# Redesigning a nanobody against an F420-dependent oxidoreductase

The target, a TIGR03668 family PPOX class F420-dependent oxidoreductase from the Terrabacteria group: MPTLAPEEARRRFASATVAYLATLRADGTAALVPIVFEVIGDRVVSLIDPKPKRTPELARLRHIARDPRVALLVDHYEDDWELLWWARAEGVARVVGEGPEREEAMRRLRSKYPQYEALDDPFGDAIVVQVARWSGWSAS

The starting binder, a 114-residue nanobody (VHH): QVQLVETGGGLVQPGGSLRLSCTASGFTGKIYVMTWYRQAPGKQRELVAVIYVANNDTNYTDSVRGRFTISRDNTKNMVYLQMNSLKPEDTAVYYCNVNAKDSWGQGTQVTVSS

Folding the sequences together gives this model.
């Protein structure tokens, strides 16, 4: 059975460039959005637009503020199905304002995504997911 | 606004046990999740255990799975951490948390030393 060990799942999760973040709406239904992210130890970090409006970013902030349970998925698809895999992180999210934790997230995200150099300063808050469980699967 | 009080820490020998308690007060609204974190000197705070209120599902970081048990008192806003088979690497200040809010108590020191 090609279930990934937690350490391998984390390693593969960290190698991806896009993850899909699931949050919970007030009625218990799931909301999904793609994010760019970085893995720092057992945390998954991302940044929010400093000028949020009536957008999916505002919705996920409200979801997390009410119910911090989240999951994230990354995957690898290609035409050779023997090479497919996915990795998942499950944990609790918090929204982090100015301070050392947000500064660390900013540094790591700028290193991973050069596109951040073109964005306005200052950045908004960070979303920090404290991961309780790494899991995954691979075809081989 | 939320006040968290952790108790039950102390000095124990390797292989020993401790039971931590946390009382949450001043919280308004629904509680969805209660957690234990720990922070060793010079390290970042790390998750230890989580309990989901709706169904009492639990999860643990790998280094404590099988040794630690998180539980809660359904009639009170209290969460517990039973720590068995303690190792020196479990030495840290332990903190509880509610709904992953940025609100922390003083924590309780656990020291595992021969």
């Amino acid at each position: 059975m090609p279930t990934l060990a937690p350490e391998e799942a984390r390693r593969r999760f960290a190698s991806a460039t896009v993850a899909y973040l699931a949050t919970l709406r007030a009625d218990g239904t799931a909301a999904l959005v793609p994010i760019v992210f970085e893995v720092i130890g057992d945390r998954v970090v991302s940044l929010i637009d400093p000028k949020p409006k009536r957008t999916p970013e505002l919705a996920r902030l409200r979801h997390i503020a009410r119910d911090p349970r989240v999951a994230l998925l990354v995957d690898h698809y290609e035409d050779d199905w023997e090479l497919l895999w996915w990795a998942r992180a499950e944990g609790v999210a918090r929204v982090v304002g100015e301070g050392p934790e947000r500064e660390e997230a900013m540094r790591r995200l700028r290193s991973k995504y050069p596109q951040y150099e073109a964005l306005d300063d200052p950045f908004g808050d960070a979303i920090v997911v404290q991961v309780a469980r790494w899991s995954g699967w691979s075809a081989s | 606004q939320v006040q968290l009080v952790e108790t039950g820490g102390g000095l124990v020998q390797p292989g020993g046990s401790l039971r931590l308690s946390c009382t949450a007060s001043g919280f308004t609204g629904k509680i969805y999740v209660m957690t234990w974190y720990r922070q060793a000197p010079g390290k970042q705070r790390e998750l230890v255990a989580v309990i989901y209120v709706a169904n009492n599902d639990t999860n643990y970081t790998d280094s404590v799975r099988g040794r630690f048990t998180i539980s809660r008192d359904n009639t009170k806003n209290m969460v517990y951490l039973q720590m068995n088979s303690l190792k020196p690497e479990d030495t840290a200040v332990y903190y509880c948390n509610v709904n992953a809010k940025d609100s922390w108590g003083q924590g309780t020191q656990v020291t595992v030393s021969s």

The target site spans helices (P6, E7, A65, R66, E104), strands (R43, R69, V92 to R94, Q130 to R133) and loops (D42, D67, P68). Numbering runs sequentially along each chain rather than following an antibody scheme.

The nanobody starts out using all three of its variable loops, the CDRs. In CDR1, Y32 meets target R66 and D67, and V33 rests on target P68. In CDR2, Y52 lies against target R69. In CDR3, A100 touches target P68, and K101 hydrogen-bonds to the backbone of target A65. From the framework, Y37 and L47 cover target Q130, L47 also reaches target A132, and Q44 hydrogen-bonds to target R43 and E104.

Every structure and binding outcome here is a prediction, with no laboratory measurement behind it. Each round mutates the running best, initially the starting binder.

## Round 1

Problem: Is the Y32G, V50A, A100F variant predicted to bind worse than the running best?

Solution: Yes, worse, and it cannot be placed reliably on the target. Glycine removes the ring beside target R66 and D67, V50A shortens a side chain that grazes target A132, and A100F adds bulk by target P68. Their separate effects are unknown, and none is kept.

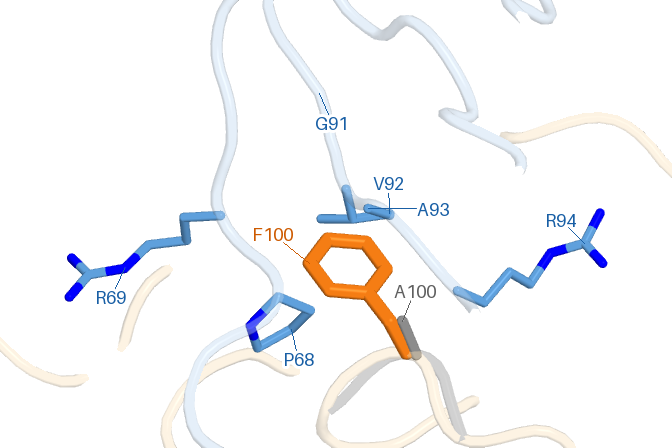
A100F is overlaid on the earlier pose, with the old side chain gray, the new one orange, and target residues including P68 and V92 blue. Only one of the repeated predictions is pictured each time, with dashes for its possible hydrogen bonds; the description keeps to bonds found in a majority of the models.

## Round 2

Problem: Is Y32A expected to bind better than the running best, worse, or the same?

Solution: Far worse. The tyrosine lies against target R66 and D67 and hydrogen-bonds to R66; with alanine, no dependable complex emerges. A methyl group probably covers too little of that surface. Y32 stays.

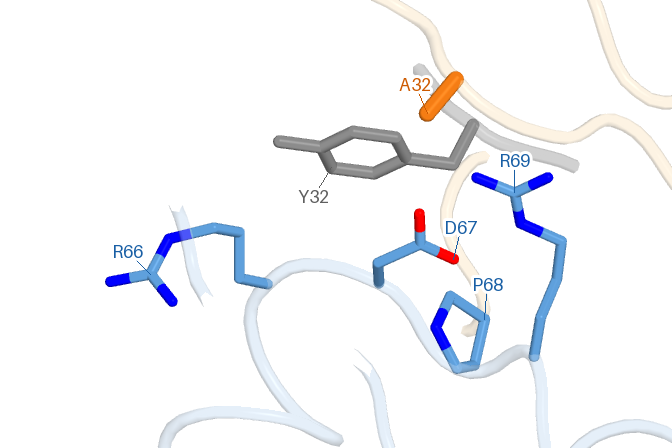
Y32A is shown beside target R66, D67, P68 and R69.

## Round 3

Problem: How would Y32F, N99D and K101F change the binder's engagement with the target?

Solution: They greatly weaken predicted engagement and are dropped. Y32F removes a hydroxyl near target R66, N99D puts a charge where asparagine brushes target R66 and P68, and K101F replaces the residue bonded to target A65. The variant's position is uncertain, and no single mutation can be blamed.

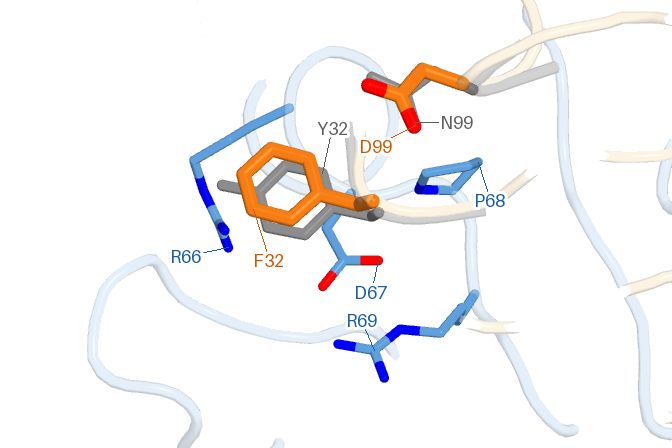
Y32F and N99D are superimposed on the earlier pose near target R66 to R69.

## Round 4

Problem: Is V33S predicted to bind worse than the running best?

Solution: Yes, far worse, with no trustworthy binding arrangement. Valine offers a nonpolar surface to the ring of target P68. Serine is smaller and polar, so it likely fits there poorly. V33 stays.

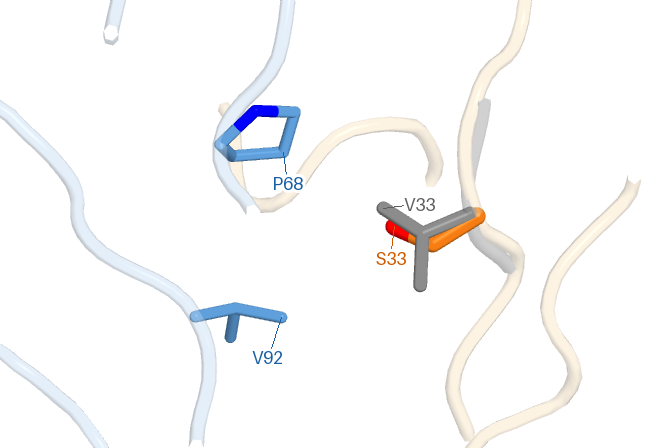
V33S is overlaid on the earlier pose beside target P68 and V92.

## Round 5

Problem: Does the Y32T, V33N, A100F variant bind better, worse, or the same in the model?

Solution: Far worse, so it is discarded. It loses the ring against target R66 and D67 and alters both residues resting on target P68, making one polar and the other bulky. Any of these could hurt, and the new contacts cannot be established.

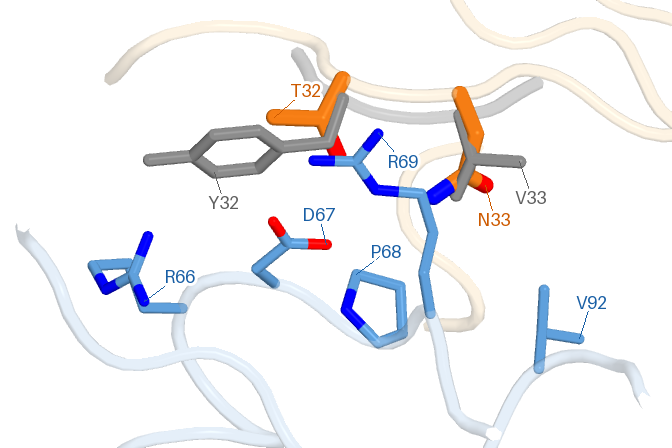
Y32T and V33N appear on the earlier pose with target R66 to R69 and V92.

## Round 6

Problem: How would Y32K change engagement with the target?

Solution: It sharply weakens predicted engagement, leaving no reliable complex. Lysine replaces the flat ring on target R66 and D67 with a flexible chain, and nearby target arginines may repel its positive charge. Y32 stays.

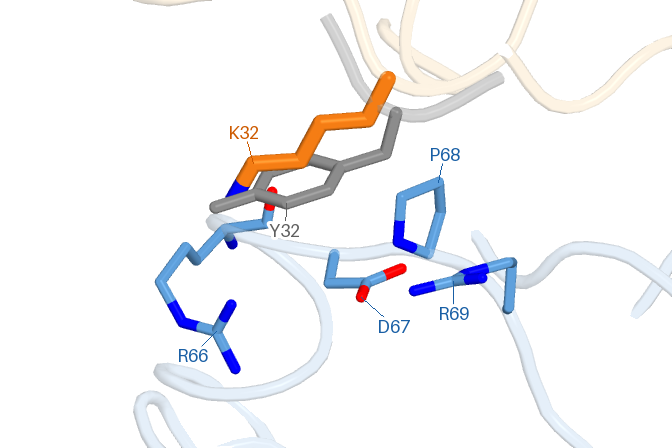
Y32K is laid onto the earlier pose near target R66, D67 and R69.

## Round 7

Problem: Is the V33I, N99S, K101R variant expected to bind worse than the running best?

Solution: Yes, far worse. Originally, V33 rests on target P68, N99 grazes target R66 and P68, and K101 bonds to target A65. Each mutation keeps its chemical class, yet the variant finds no convincing placement. Shape may therefore matter at one or more of these positions. The starting binder remains the running best.

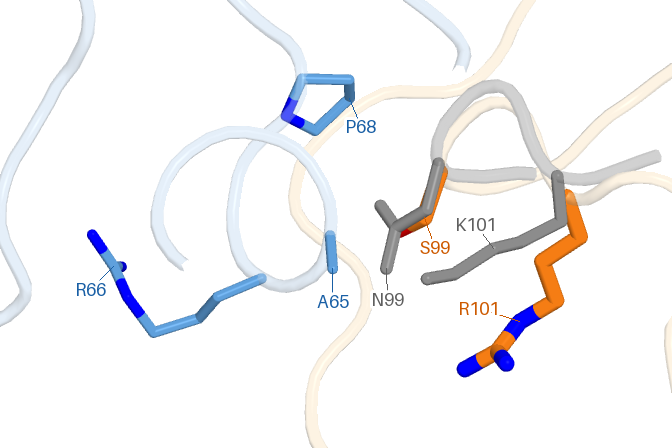
N99S and K101R are overlaid on the earlier pose with target A65, R66 and P68.

## Round 8

Problem: Is Y32F alone better, worse, or the same for predicted binding?

Solution: Better, and it becomes the running best. Phenylalanine gives up the hydrogen bond to target R66, keeps the packing against R66 and D67, and adds contact with target R69. The ring appears to be the useful part of tyrosine here. This also suggests that the loss in round 3 involves N99D, K101F or both.

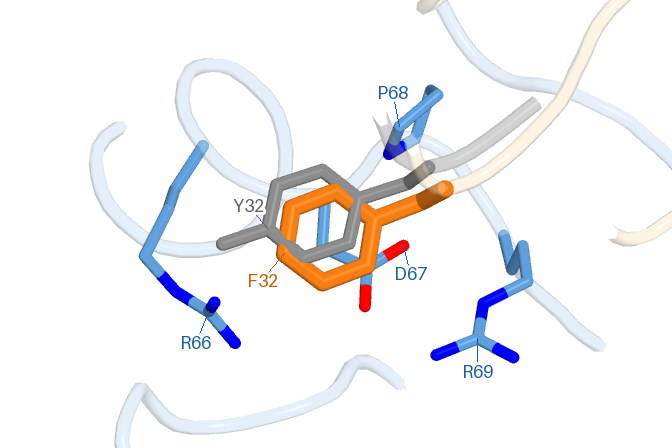
Y32F is shown with target R66, D67, P68 and R69.

## Round 9

Problem: How would F32L, T35E and N59F change engagement?

Solution: They greatly weaken modelled engagement and are dropped. Leucine removes the ring against target R66, D67 and R69. T35E adds charge at a CDR1 position lacking persistent target contact, and N59F enlarges a CDR2 residue touching target A132 and R133. Without a dependable complex, the cause remains open.

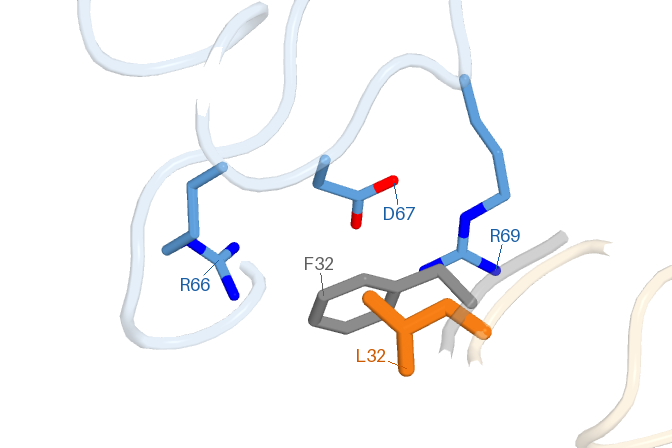
F32L is superimposed on the earlier pose beside target R66, D67 and R69.

## Round 10

Problem: Is F32Q predicted to bind worse than the running best?

Solution: Yes, far worse, and its placement is unresolved. Flexible, polar glutamine probably cannot reproduce the broad face that phenylalanine presents to target R66, D67 and R69. F32 stays.

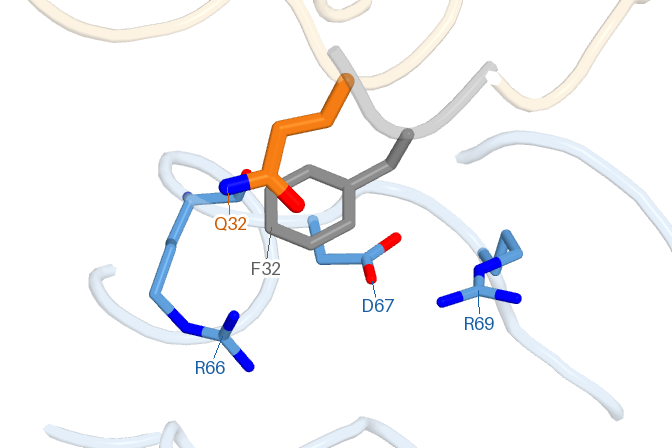
F32Q is shown near target R66, D67 and R69.

## Round 11

Problem: Is the Y52N, A54E, N59P variant expected to bind better, worse, or the same?

Solution: Better, and all three mutations carry forward. N52 hydrogen-bonds to target R69, where tyrosine simply packed. E54 forms a salt bridge with the same arginine, whereas alanine had no lasting contact. P59 keeps the packing against target A132 and R133. Giving the arginine's positive group an amide and a carboxylate as partners plausibly helps, although no mutation is tested alone.

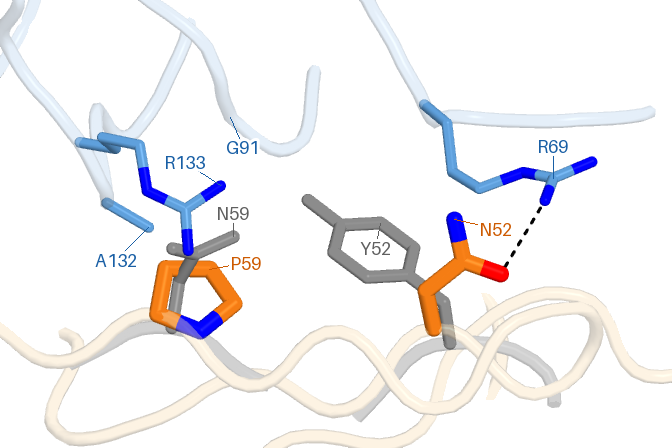
N59P and Y52N are shown with target R69, G91, A132 and R133.

## Round 12

Problem: How would V50L change engagement with the target?

Solution: It strengthens predicted engagement and joins the running best. Valine at this CDR2 position only skims target A132, while the longer leucine settles against it, probably filling a small nonpolar gap. Binder A100 also gains contact with target V92, suggesting a closer fit beyond the mutation itself.

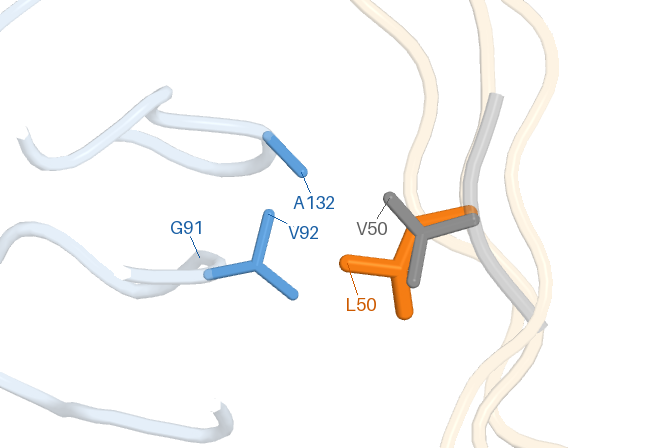
V50L is shown beside target G91, V92 and A132.

## Round 13

Problem: Is D57S predicted to bind worse than the running best?

Solution: Yes, worse. D57 in CDR2 forms a salt bridge with target R133, whereas the short, neutral serine holds no consistent contact. Losing that charge pair is the likely cost. D57 stays.

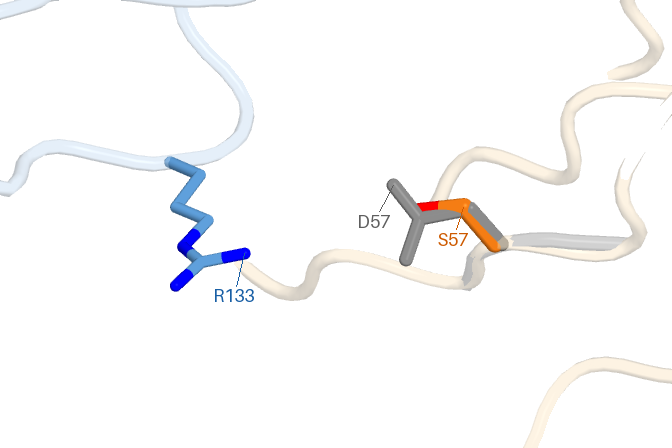
D57S is shown with target R133.

## Round 14

Problem: Is the F32Y, L50F, E54N variant better, worse, or the same for computed binding?

Solution: Far worse, so it is discarded. Y32 still touches target R66, D67 and R69, but reverses the helpful mutation of round 8. F50 keeps target A132 and adds G91, while N54 reduces the salt bridge with target R69 to a hydrogen bond. Binder Y37 also loses target Q130, perhaps because the bulkier F50 shifts the nanobody. Each mutation's share is unknown.

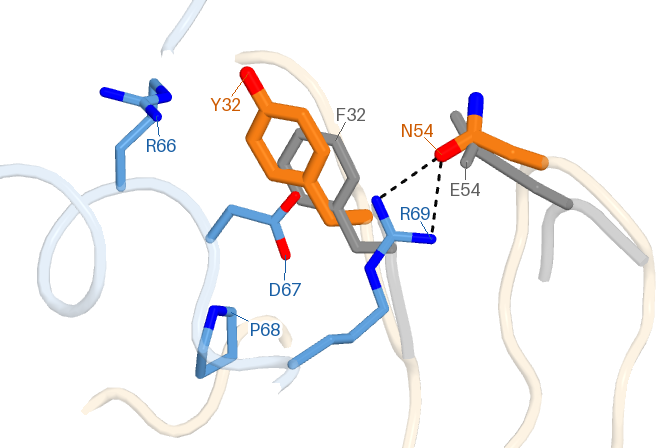
F32Y and E54N are shown near target R66 to R69.

## Round 15

Problem: How would F32V, N52K and E54F change engagement?

Solution: They severely weaken predicted engagement and are dropped. All three original residues contact target R69. The mutations remove a ring, replace a hydrogen-bonding amide with a positive charge, and eliminate the salt-bridging acid. That combination likely suits arginine poorly, though no reliable complex shows the new contacts.

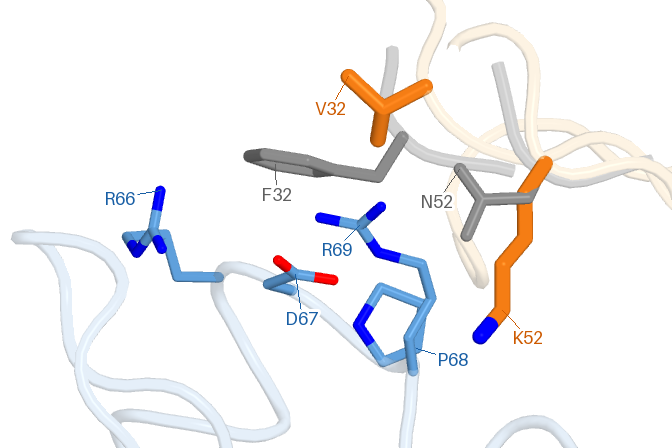
F32V and N52K are overlaid on the earlier pose with target R66 to R69.

## Round 16

Problem: Is D57M expected to bind worse than the running best?

Solution: Yes, far worse. Methionine merely brushes target R133, where aspartate makes a salt bridge. Together with D57S, this points to a need for negative charge, although the contacts do not explain why methionine costs more than serine. D57 stays.

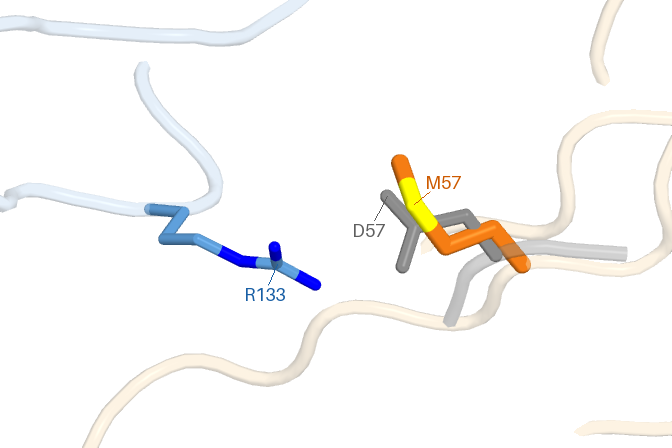
D57M is shown beside target R133.

## Round 17

Problem: Does the L50N, D57Y, P59N variant bind better, worse, or the same in the model?

Solution: Far worse, with no credible placement, and it is discarded. L50N puts a polar group where leucine meets target A132, and D57Y removes the charge paired with target R133. P59N restores the original residue beside both. Earlier rounds make the first two mutations plausible causes, but neither is isolated.

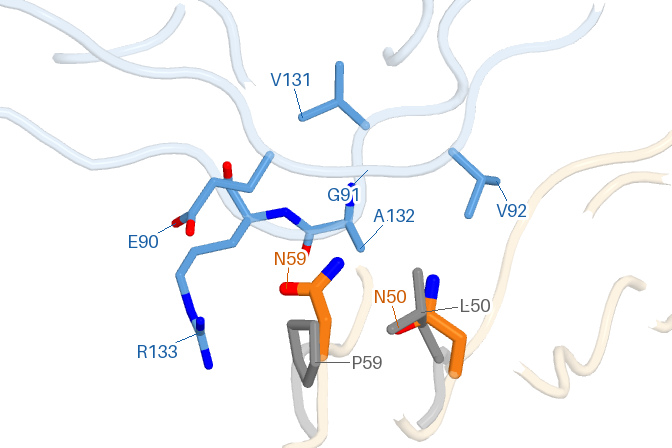
L50N and P59N appear on the earlier pose with target residues including G91, A132 and R133.

## Round 18

Problem: How would F32N change engagement with the target?

Solution: It weakens predicted engagement. Asparagine keeps contact with target D67 and R69 but trades packing against target R66 for a hydrogen bond to its backbone. Binder N52 also gains packing against target R69. These additions apparently do not make up for the ring, and F32 stays.

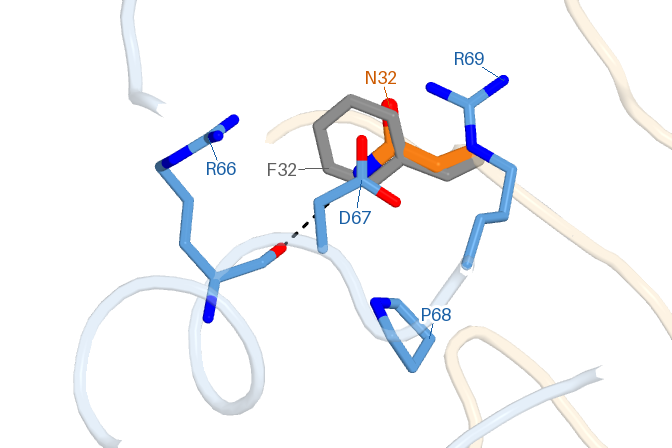
F32N is shown with target R66, D67, P68 and R69.

## The final design

The best design comes from round 12 and carries Y32F, V50L, Y52N, A54E and N59P. It is predicted to bind far better than the starting nanobody, and its interface is modelled with confidence.

Its sequence: QVQLVETGGGLVQPGGSLRLSCTASGFTGKIFVMTWYRQAPGKQRELVALINVENNDTPYTDSVRGRFTISRDNTKNMVYLQMNSLKPEDTAVYYCNVNAKDSWGQGTQVTVSS

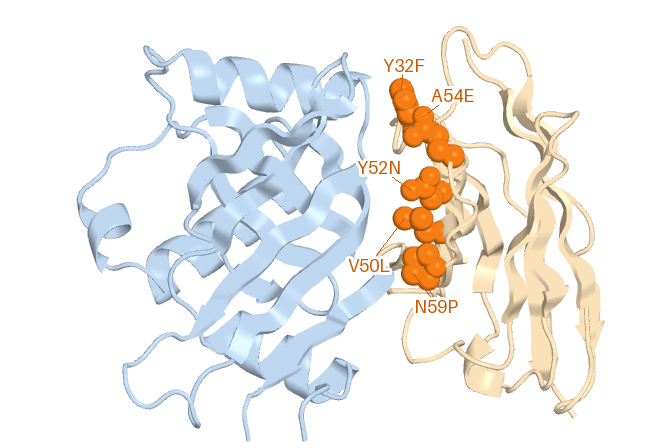
The whole final complex shows the target in pale blue and the binder in pale orange, with side chains that differ from the start as orange spheres.

## What this target wants from a binder

The predictions favor well-fitted nonpolar side chains at three binder positions: phenylalanine at 32 against target R66, D67 and R69; valine at 33 against target P68, R69 and V92; and leucine at 50 against target A132. Single mutations support each choice.

They also favor acidic or hydrogen-bonding partners for two target arginines. The clearest case is binder D57 with target R133. Binder N52 and E54 meet target R69, and binder P59 rests against target A132 and R133, but those three are supported only as a group.

The best design retains its CDR3, with N99 and A100 on target P68, A100 also on target V92, and K101 bonded to the backbone of target A65. Every variant altering these residues fares worse, though always with mutations elsewhere too. Framework Y37, Q44 and L47 also contact the target, but their alternatives are untested.

The predictions argue against removing the ring at binder position 32, placing a small polar residue at 33, or neutralizing 57. They also caution against judging a mutation by hydrogen bonds alone: at position 32, both tyrosine and asparagine can form one, yet phenylalanine is predicted to bind better than either.